A tyrosine on one of the target's helices hydrogen-bonds to the backbone of a binder loop, with the binder's own helices lying to either side. The target is an Immunity protein 63 domain-containing protein from Pseudomonadota, possibly a single domain of it, and the design is a 68-residue minibinder.

Target sequence: MLNIIEIRQKVSDLGTRIKAPRIYSAIPDMSSGDGTPHVEIIEDEYHYVTSERGSETSRKVTKEIDQLLFWIFEDIIFSMANSFELKNRIQNKDSRRLYFTKEIELFKQINPKWVERKKKKIESILKSVPYDDDADKRVELCIKLTNSGYSSENAYEKACEKYPLPIPDND

Starting binder: SQADDLVRPLLRELMPFAEDPQAPNTSIVQVAIRRLKAAGDPDFADVDPDDPRHRLVAFRRLLRRFGN

Computed backbone of the complex, before any changes:
Amino acid sequence: MLNIIEIRQKVSDLGTRIKAPRIYSAIPDMSSGDGTPHVEIIEDEYHYVTSERGSETSRKVTKEIDQLLFWIFEDIIFSMANSFELKNRIQNKDSRRLYFTKEIELFKQINPKWVERKKKKIESILKSVPYDDDADKRVELCIKLTNSGYSSENAYEKACEKYPLPIPDND
Amino acid sequence: SQADDLVRPLLRELMPFAEDPQAPNTSIVQVAIRRLKAAGDPDFADVDPDDPRHRLVAFRRLLRRFGN
């Protein structure tokens, strides 16, 4: 079992490989109340916990340091990939196209074995929620129709007629 | 409420991610946050739509408020 100091050191060492902001390696050992995850070490288990405004919202538990580090880096890499996507946004493309690609690139730089795990998670997401390059346009139209007096439901129906939702591959 | 009506059309686009709040389309979440901030909603007043960690917290707030 690693203690919190040893966990922070491993996060710092791995994070340097991808130039992660240093603030991300300061893994809290108690709730910040702002949704930032923290680590609790209880007996022989690592608990990765998120809480907000005094309420616990998530608790993931493992005995394995590799699994804990994967959860920590999944959050760090999510933040880095989303910042990259925002700076490089491609008009009329689903933002997930660029930031999923960037997440995989970052995982390759720290732990190639985690790459396969993340790829499978992304593949599962895309099976149920395919890329949708028309989402921004559909939402914009829906808002415009709502502002002009359509009910929320009718506005959405009209927007979907012009910009249909992608059909999921749920085989 | 008025704030609820501002984001209601967006909920249909966001609900597929209720099981994976880290995978939503980023721009849709940003639009939802910006509309609530413009309406003066106190739950979103200090949320930065360009900060990924703020977006994740805000998305979880949206799910709790409008989901289930």

All structures and changes in binding here are computed, and none has been confirmed by measurement. Each round mutates the template, meaning the best binder so far, and is compared with it. Mutations carry forward only when the variant becomes the new template.

## Round 1

With leucine in place of Pro52, is the binder expected to keep, gain or lose binding?

Result: It is likely to lose a great deal. Pro52, in the binder's third helix, rests against the target's Ser79, Asn82 and Ser83. With leucine, the binder cannot be placed reliably, perhaps because this spot needs a compact, rigid residue.

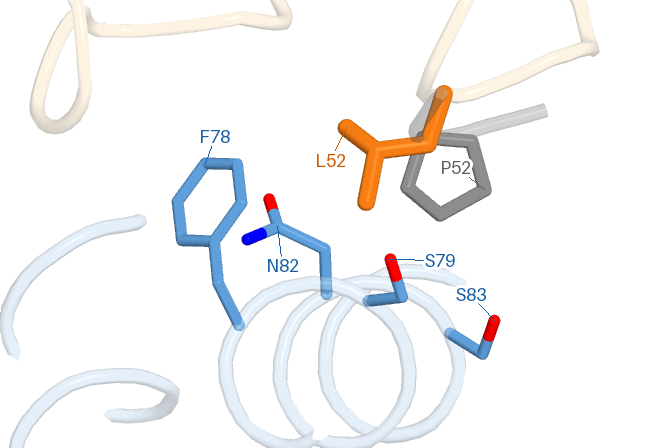
Leucine (orange) in place of Pro52 (gray), with the target's Phe78, Ser79, Asn82 and Ser83 (blue). Only one of the repeated predictions is pictured each time, with dashes for its possible hydrogen bonds; the discussion ignores those that don't recur across predictions.

## Round 2

Does tyrosine in place of Asn25 make a stronger predicted binder than the template?

Result: No, a far weaker one. Asn25, in the loop, hydrogen-bonds to the target's Ser95. The tyrosine variant has no dependable modelled position, which suggests the ring is too large here.

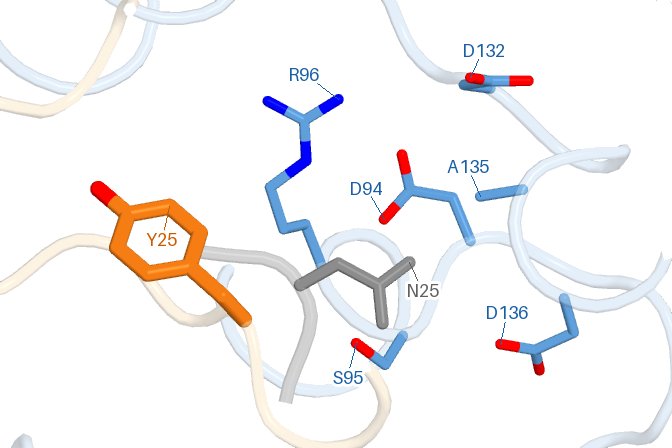
Tyrosine in place of Asn25, near the target's Asp94, Ser95 and Arg96.

## Round 3

Is the target predicted to be bound less tightly with histidine in place of Gln22?

Result: No, more tightly, and this becomes the template. Both loop residues hydrogen-bond to the target's Asp75 and touch its Phe78. Histidine also reaches the target's Glu74 and makes a backbone hydrogen bond to Tyr99, the tyrosine introduced above. These additions may account for the gain.

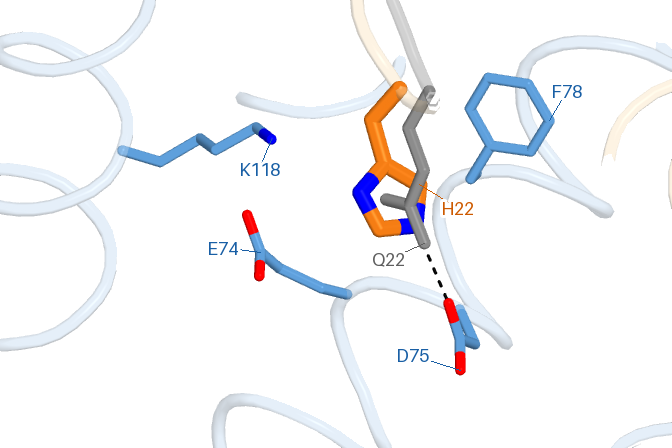
Histidine in place of Gln22, near the target's Glu74, Asp75 and Phe78.

## Round 4

True or false: aspartate in place of Ala23, with arginine in place of Val57, is predicted to favor binding.

Result: False; the pair strongly disfavors it. In the loop, Asp23 keeps alanine's contact with the target's Ile125 and adds a backbone bond to its Tyr99. In the third helix, Arg57 trades contact with the target's Gly35 for a salt bridge to its Asp34. A charge beside nonpolar Ile125 may be costly, but neither mutation is tested alone.

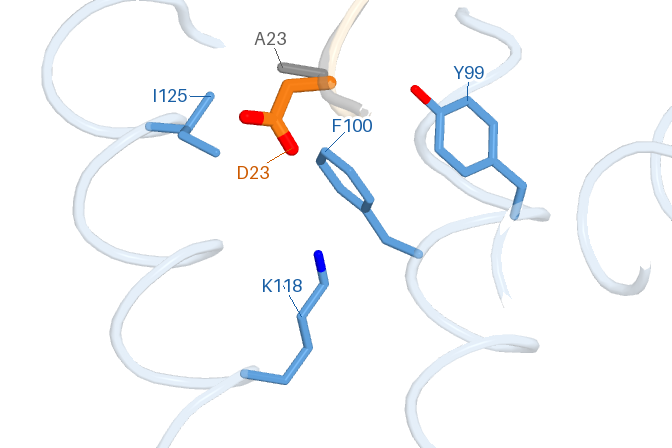
Aspartate in place of Ala23, near the target's Tyr99, Phe100 and Ile125.

## Round 5

Should we expect lysine in place of Arg65 to preserve, raise or lower binding?

Result: It is likely to preserve it, and the template stays. Neither side chain at this third-helix position engages the target consistently, and the charge is unchanged.

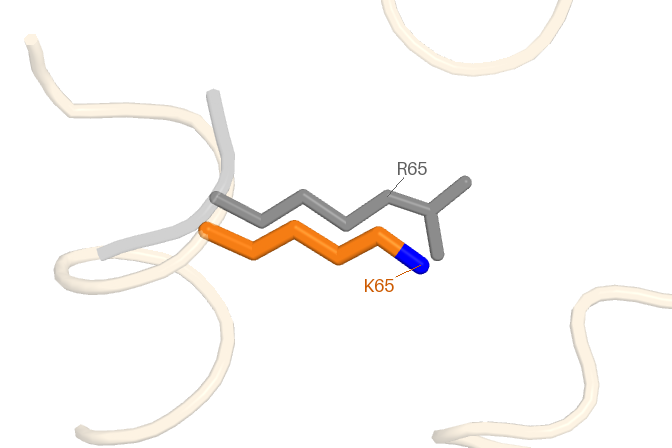
Lysine in place of Arg65, with no target residue close enough to draw.

## Round 6

Is the variant with lysine in place of Glu13 a stronger binder in the model?

Result: No, much weaker. From the first helix, Glu13 forms a salt bridge with the target's Arg138, hydrogen-bonds to its Tyr156 and touches its Val139. Lysine gives these up and meets only the target's Leu165. Pairing with Arg138 apparently matters more than the acid's closeness to the target's Asp132.

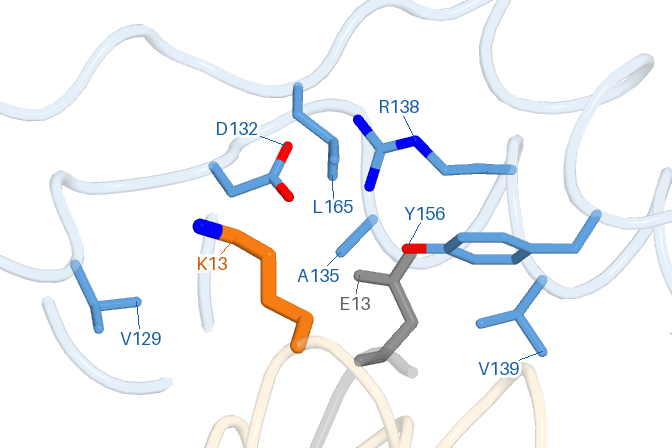
Lysine in place of Glu13, near the target's Asp132, Arg138, Tyr156 and Leu165.

## Round 7

Will predicted binding loosen with threonine in place of Asn25 and alanine in place of Arg55?

Result: No, it is about equally tight, so the template stays. Thr25 only grazes the target's Ser95, where asparagine made a hydrogen bond. In the third helix, Ala55 touches the target's Phe78 instead of bonding to its Asn82. Both bonds seem dispensable, unless new contacts compensate, which fits bulk being the problem in round 2.

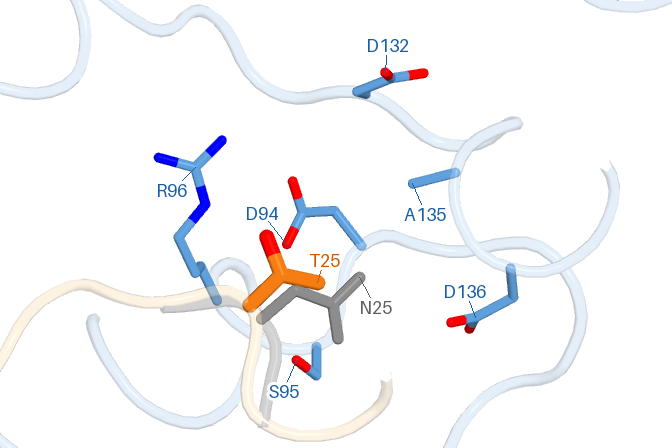
Threonine in place of Asn25, near the target's Asp94, Ser95 and Arg96.

## Round 8

True or false: methionine in place of Pro21, with tryptophan in place of Gln30, should favor computed binding.

Result: False; it suffers greatly. Loop position 21 only brushes the target's Phe78 either way. In the second helix, Gln30 hydrogen-bonds to the target's Arg89, whereas tryptophan finds no lasting partner. Either the lost bond or a more flexible loop could be responsible.

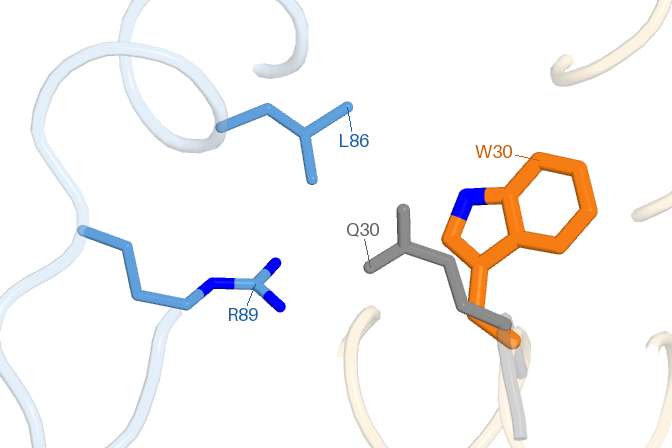
Tryptophan in place of Gln30, near the target's Leu86 and Arg89.

## Round 9

With serine in place of Pro9, is binding expected to hold, rise or fall?

Result: It is likely to fall. Pro9, in the first helix, lies against the target's Cys142, while serine touches its Tyr156 instead. Other binder contacts rearrange too, so proline may help set how this helix sits.

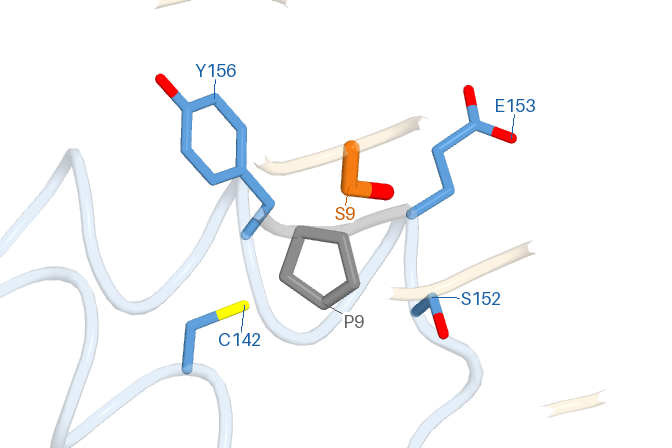
Serine in place of Pro9, near the target's Cys142 and Tyr156.

## Round 10

Does phenylalanine in place of Arg35 give a stronger predicted binder?

Result: No, a weaker one. Both side chains reach from the second helix to the target's Ile143. A ring might seem well suited to that nonpolar partner, and the contacts do not explain the loss.

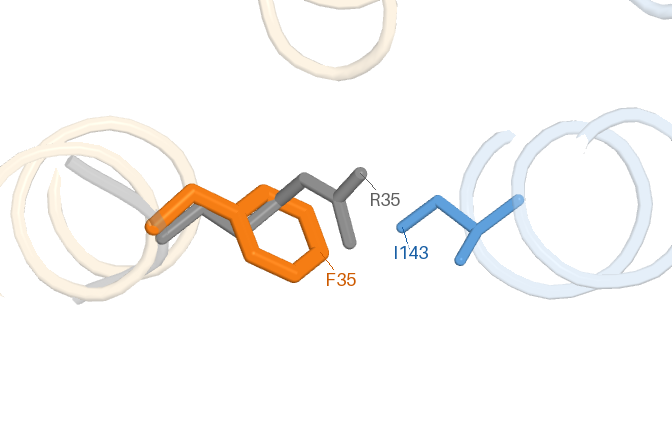
Phenylalanine in place of Arg35, beside the target's Ile143.

## Round 11

Is the target expected to be held less tightly with alanine in place of Ile28?

Result: Yes, far less tightly. Ile28, in the second helix, fits against the target's Ala135, Asp136 and Val139. Alanine scarcely reaches Val139, and the binder's Asn25 and Thr26 lose hydrogen bonds to the target's Ser95. Isoleucine's shape probably anchors this stretch.

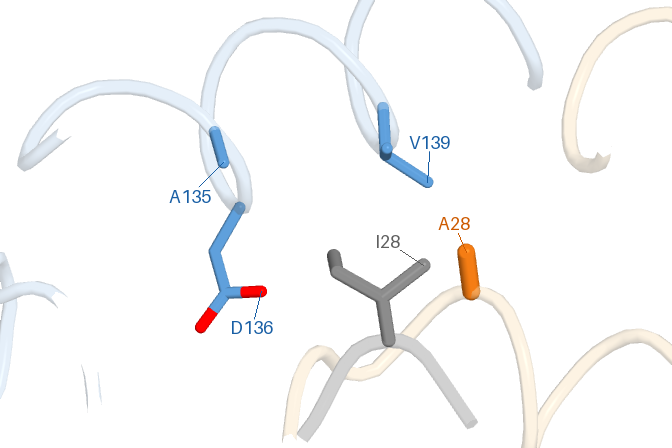
Alanine in place of Ile28, near the target's Ala135, Asp136 and Val139.

## Round 12

True or false: glutamate in place of the binder's Arg53 is predicted to favor binding.

Result: False; it is strongly unfavorable. This third-helix arginine lies along the target's Tyr24 and hydrogen-bonds to the backbone of its Ile23. Glutamate bonds to Tyr24 but loses the backbone link, plausibly because it cannot donate a hydrogen bond to a carbonyl.

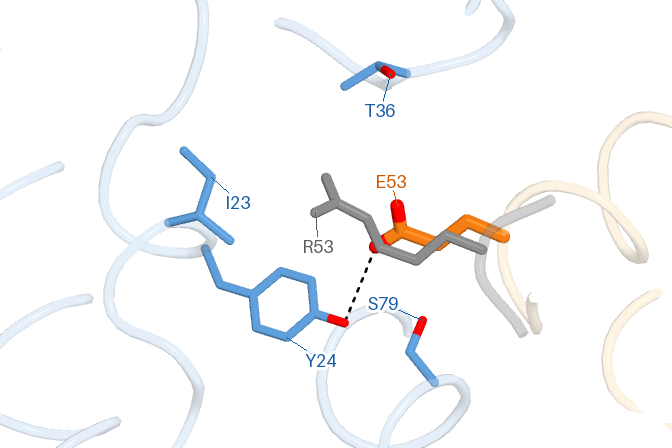
Glutamate in place of the binder's Arg53, near the target's Ile23 and Tyr24.

## Round 13

Is the variant with glutamate in place of Pro24 expected to keep, gain or lose binding?

Result: It is likely to lose heavily. The loop's backbone bond to the target's Tyr99 survives, though the binder's Thr26 loses one to the target's Ser95. A charge may be poorly tolerated beside the aromatic ring.

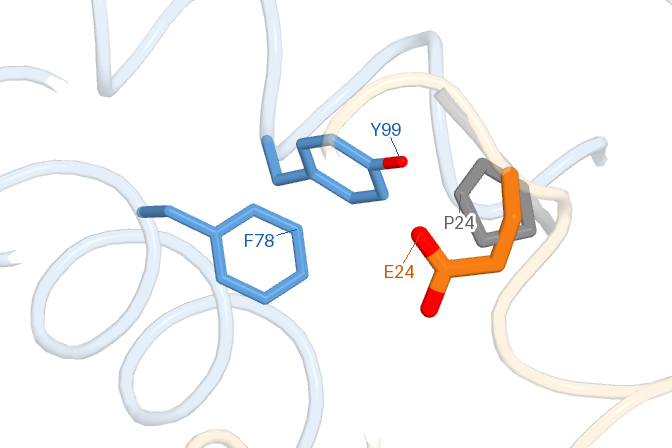
Glutamate in place of Pro24, near the target's Phe78 and Tyr99.

## Round 14

Does valine in place of Pro24 make a stronger binder in the model?

Result: Yes, stronger, and it becomes the template. The backbone bond to the target's Tyr99 persists, and the binder's Ala23 gains contact with the target's Phe100. Since proline, glutamate and valine all make that bond, the side chain presumably decides, with a small, branched, nonpolar one suiting best.

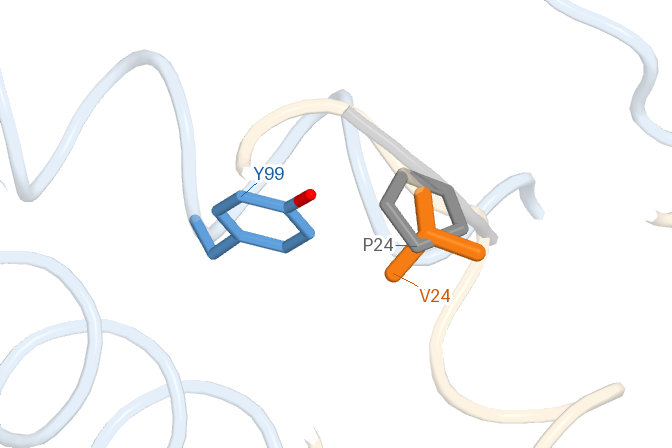
Valine in place of Pro24, beside the target's Tyr99.

## Round 15

Will predicted binding weaken with phenylalanine in place of Leu10 and tyrosine in place of Ile28?

Result: Yes, greatly. In the first helix, Phe10 keeps leucine's contact with the target's Val139 and adds its Cys142 and Tyr156. Tyr28 leaves the target's Asp136 and bonds to its Arg138. Meanwhile the binder's Pro9, Arg12 and Glu13 lose contacts, suggesting crowding by one ring or both.

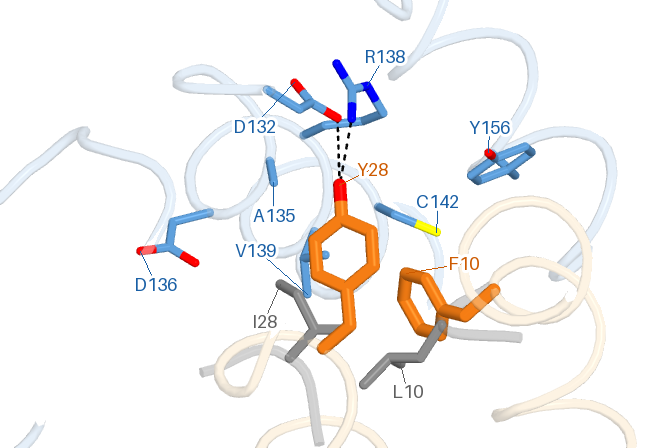
Phenylalanine in place of Leu10 and tyrosine in place of Ile28, around the target's Arg138, Val139 and Tyr156.

## Round 16

True or false: phenylalanine in place of Pro9 should favor computed binding.

Result: False; it disfavors it. The ring touches the target's Ser152, Glu153 and Tyr156 rather than its Cys142, and the binder's Arg12 loses Tyr156. As with serine, removing proline seems to unsettle the first helix's fit.

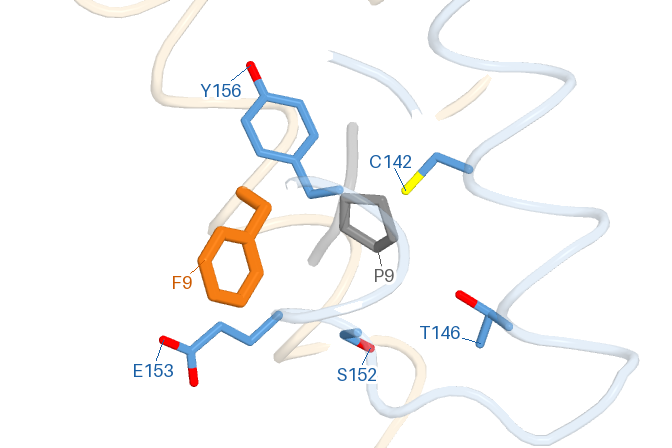
Phenylalanine in place of Pro9, near the target's Cys142, Ser152, Glu153 and Tyr156.

## Round 17

With glutamate in place of Gln2 and glutamine in place of His22, is binding expected to hold, rise or fall?

Result: It is likely to rise, and this becomes the template. Position 2, in the first helix, makes no lasting target contact either way. Gln22 drops the target's Glu74 but keeps its Asp75, Phe78 and Tyr99, so those contacts do not require histidine. The contacts offer no clear cause, and neither mutation can be credited alone.

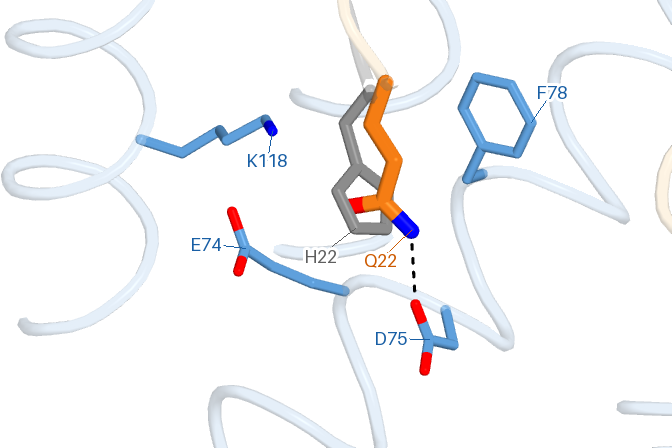
Glutamine in place of His22, near the target's Glu74, Asp75 and Phe78.

## Round 18

Do glutamate in place of Pro52 and tyrosine in place of the binder's Arg53 give a stronger predicted binder?

Result: No, a far weaker one. The new glutamate hydrogen-bonds to the target's Ser79, and the tyrosine leaves the target's Tyr24 for its Thr36, Asp75 and Phe78. The binder's loop loses its bonds to the target's Tyr99 and Ser95. Both positions also fared badly when changed singly, so either could contribute.

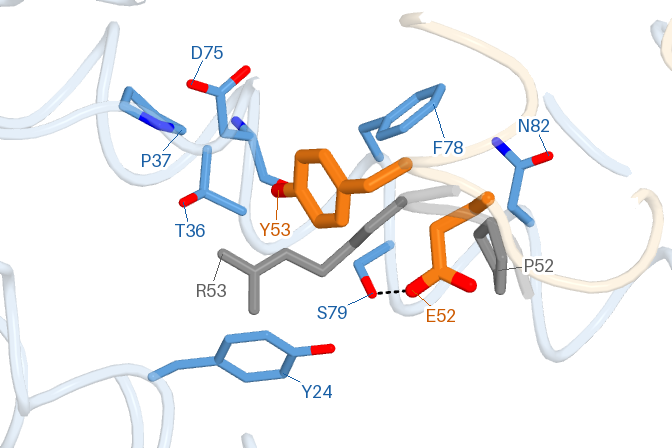
Glutamate in place of Pro52 and tyrosine in place of Arg53, near the target's Tyr24, Thr36, Phe78 and Ser79.

## Round 19

Is the target predicted to be bound less tightly with arginine in place of Ala38?

Result: No, about equally tightly, and the template stays. Neither residue at this second-helix position stays in touch with the target.

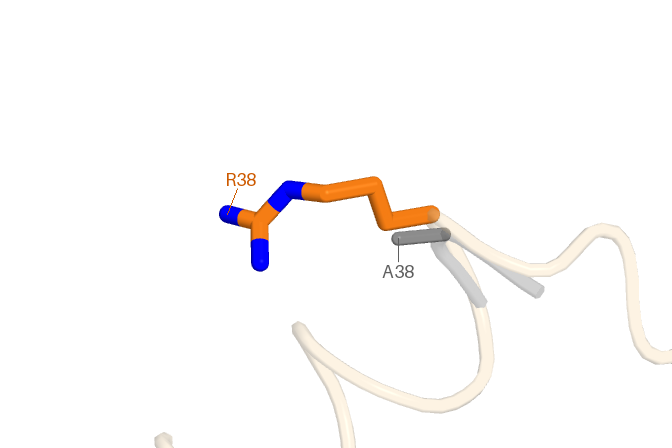
Arginine in place of Ala38, with no target residue close enough to draw.

## The final design

The best design comes from round 17. It has glutamate in place of Gln2 and valine in place of Pro24, with position 22 back to glutamine. It is predicted to bind far better than the start, and its interface is modelled with confidence.

Final binder: SEADDLVRPLLRELMPFAEDPQAVNTSIVQVAIRRLKAAGDPDFADVDPDDPRHRLVAFRRLLRRFGN

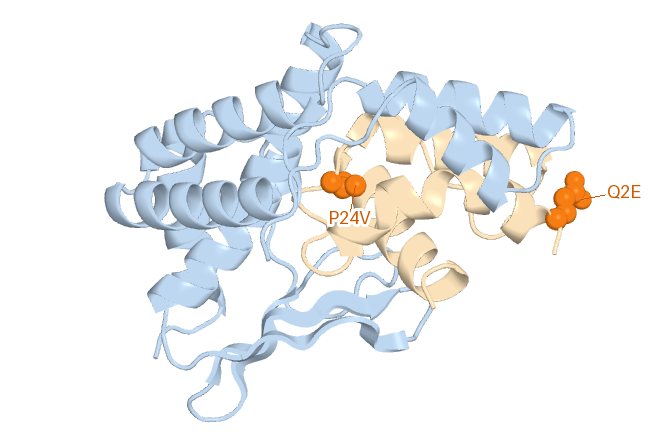
The final complex, with the target pale blue, the binder pale orange and side chains that differ from the start as orange spheres.

## What the target wants

In the binder's loop, the predictions favor a backbone bonded to the target's Tyr99, with valine rather than an acid at position 24. Position 22 suits glutamine or histidine, which can bond to the target's Asp75, and position 25 appears to need a small polar residue rather than a ring.

In the helices, they favor Glu13 paired with the target's Arg138, isoleucine at 28 against the target's Val139, and proline at 52 followed by arginine along the target's Tyr24. Pro9 and Arg35 are also preferred, although Pro9 has no clear contact in the final model. Binder positions 38 and 65 tolerate the changes tried.

The predictions argue against reversing the charge at 13 or 53, shrinking 28, and adding aromatic bulk at 9, 25 or 35. New contacts alone are a poor guide, since several variants gain them while losing predicted binding.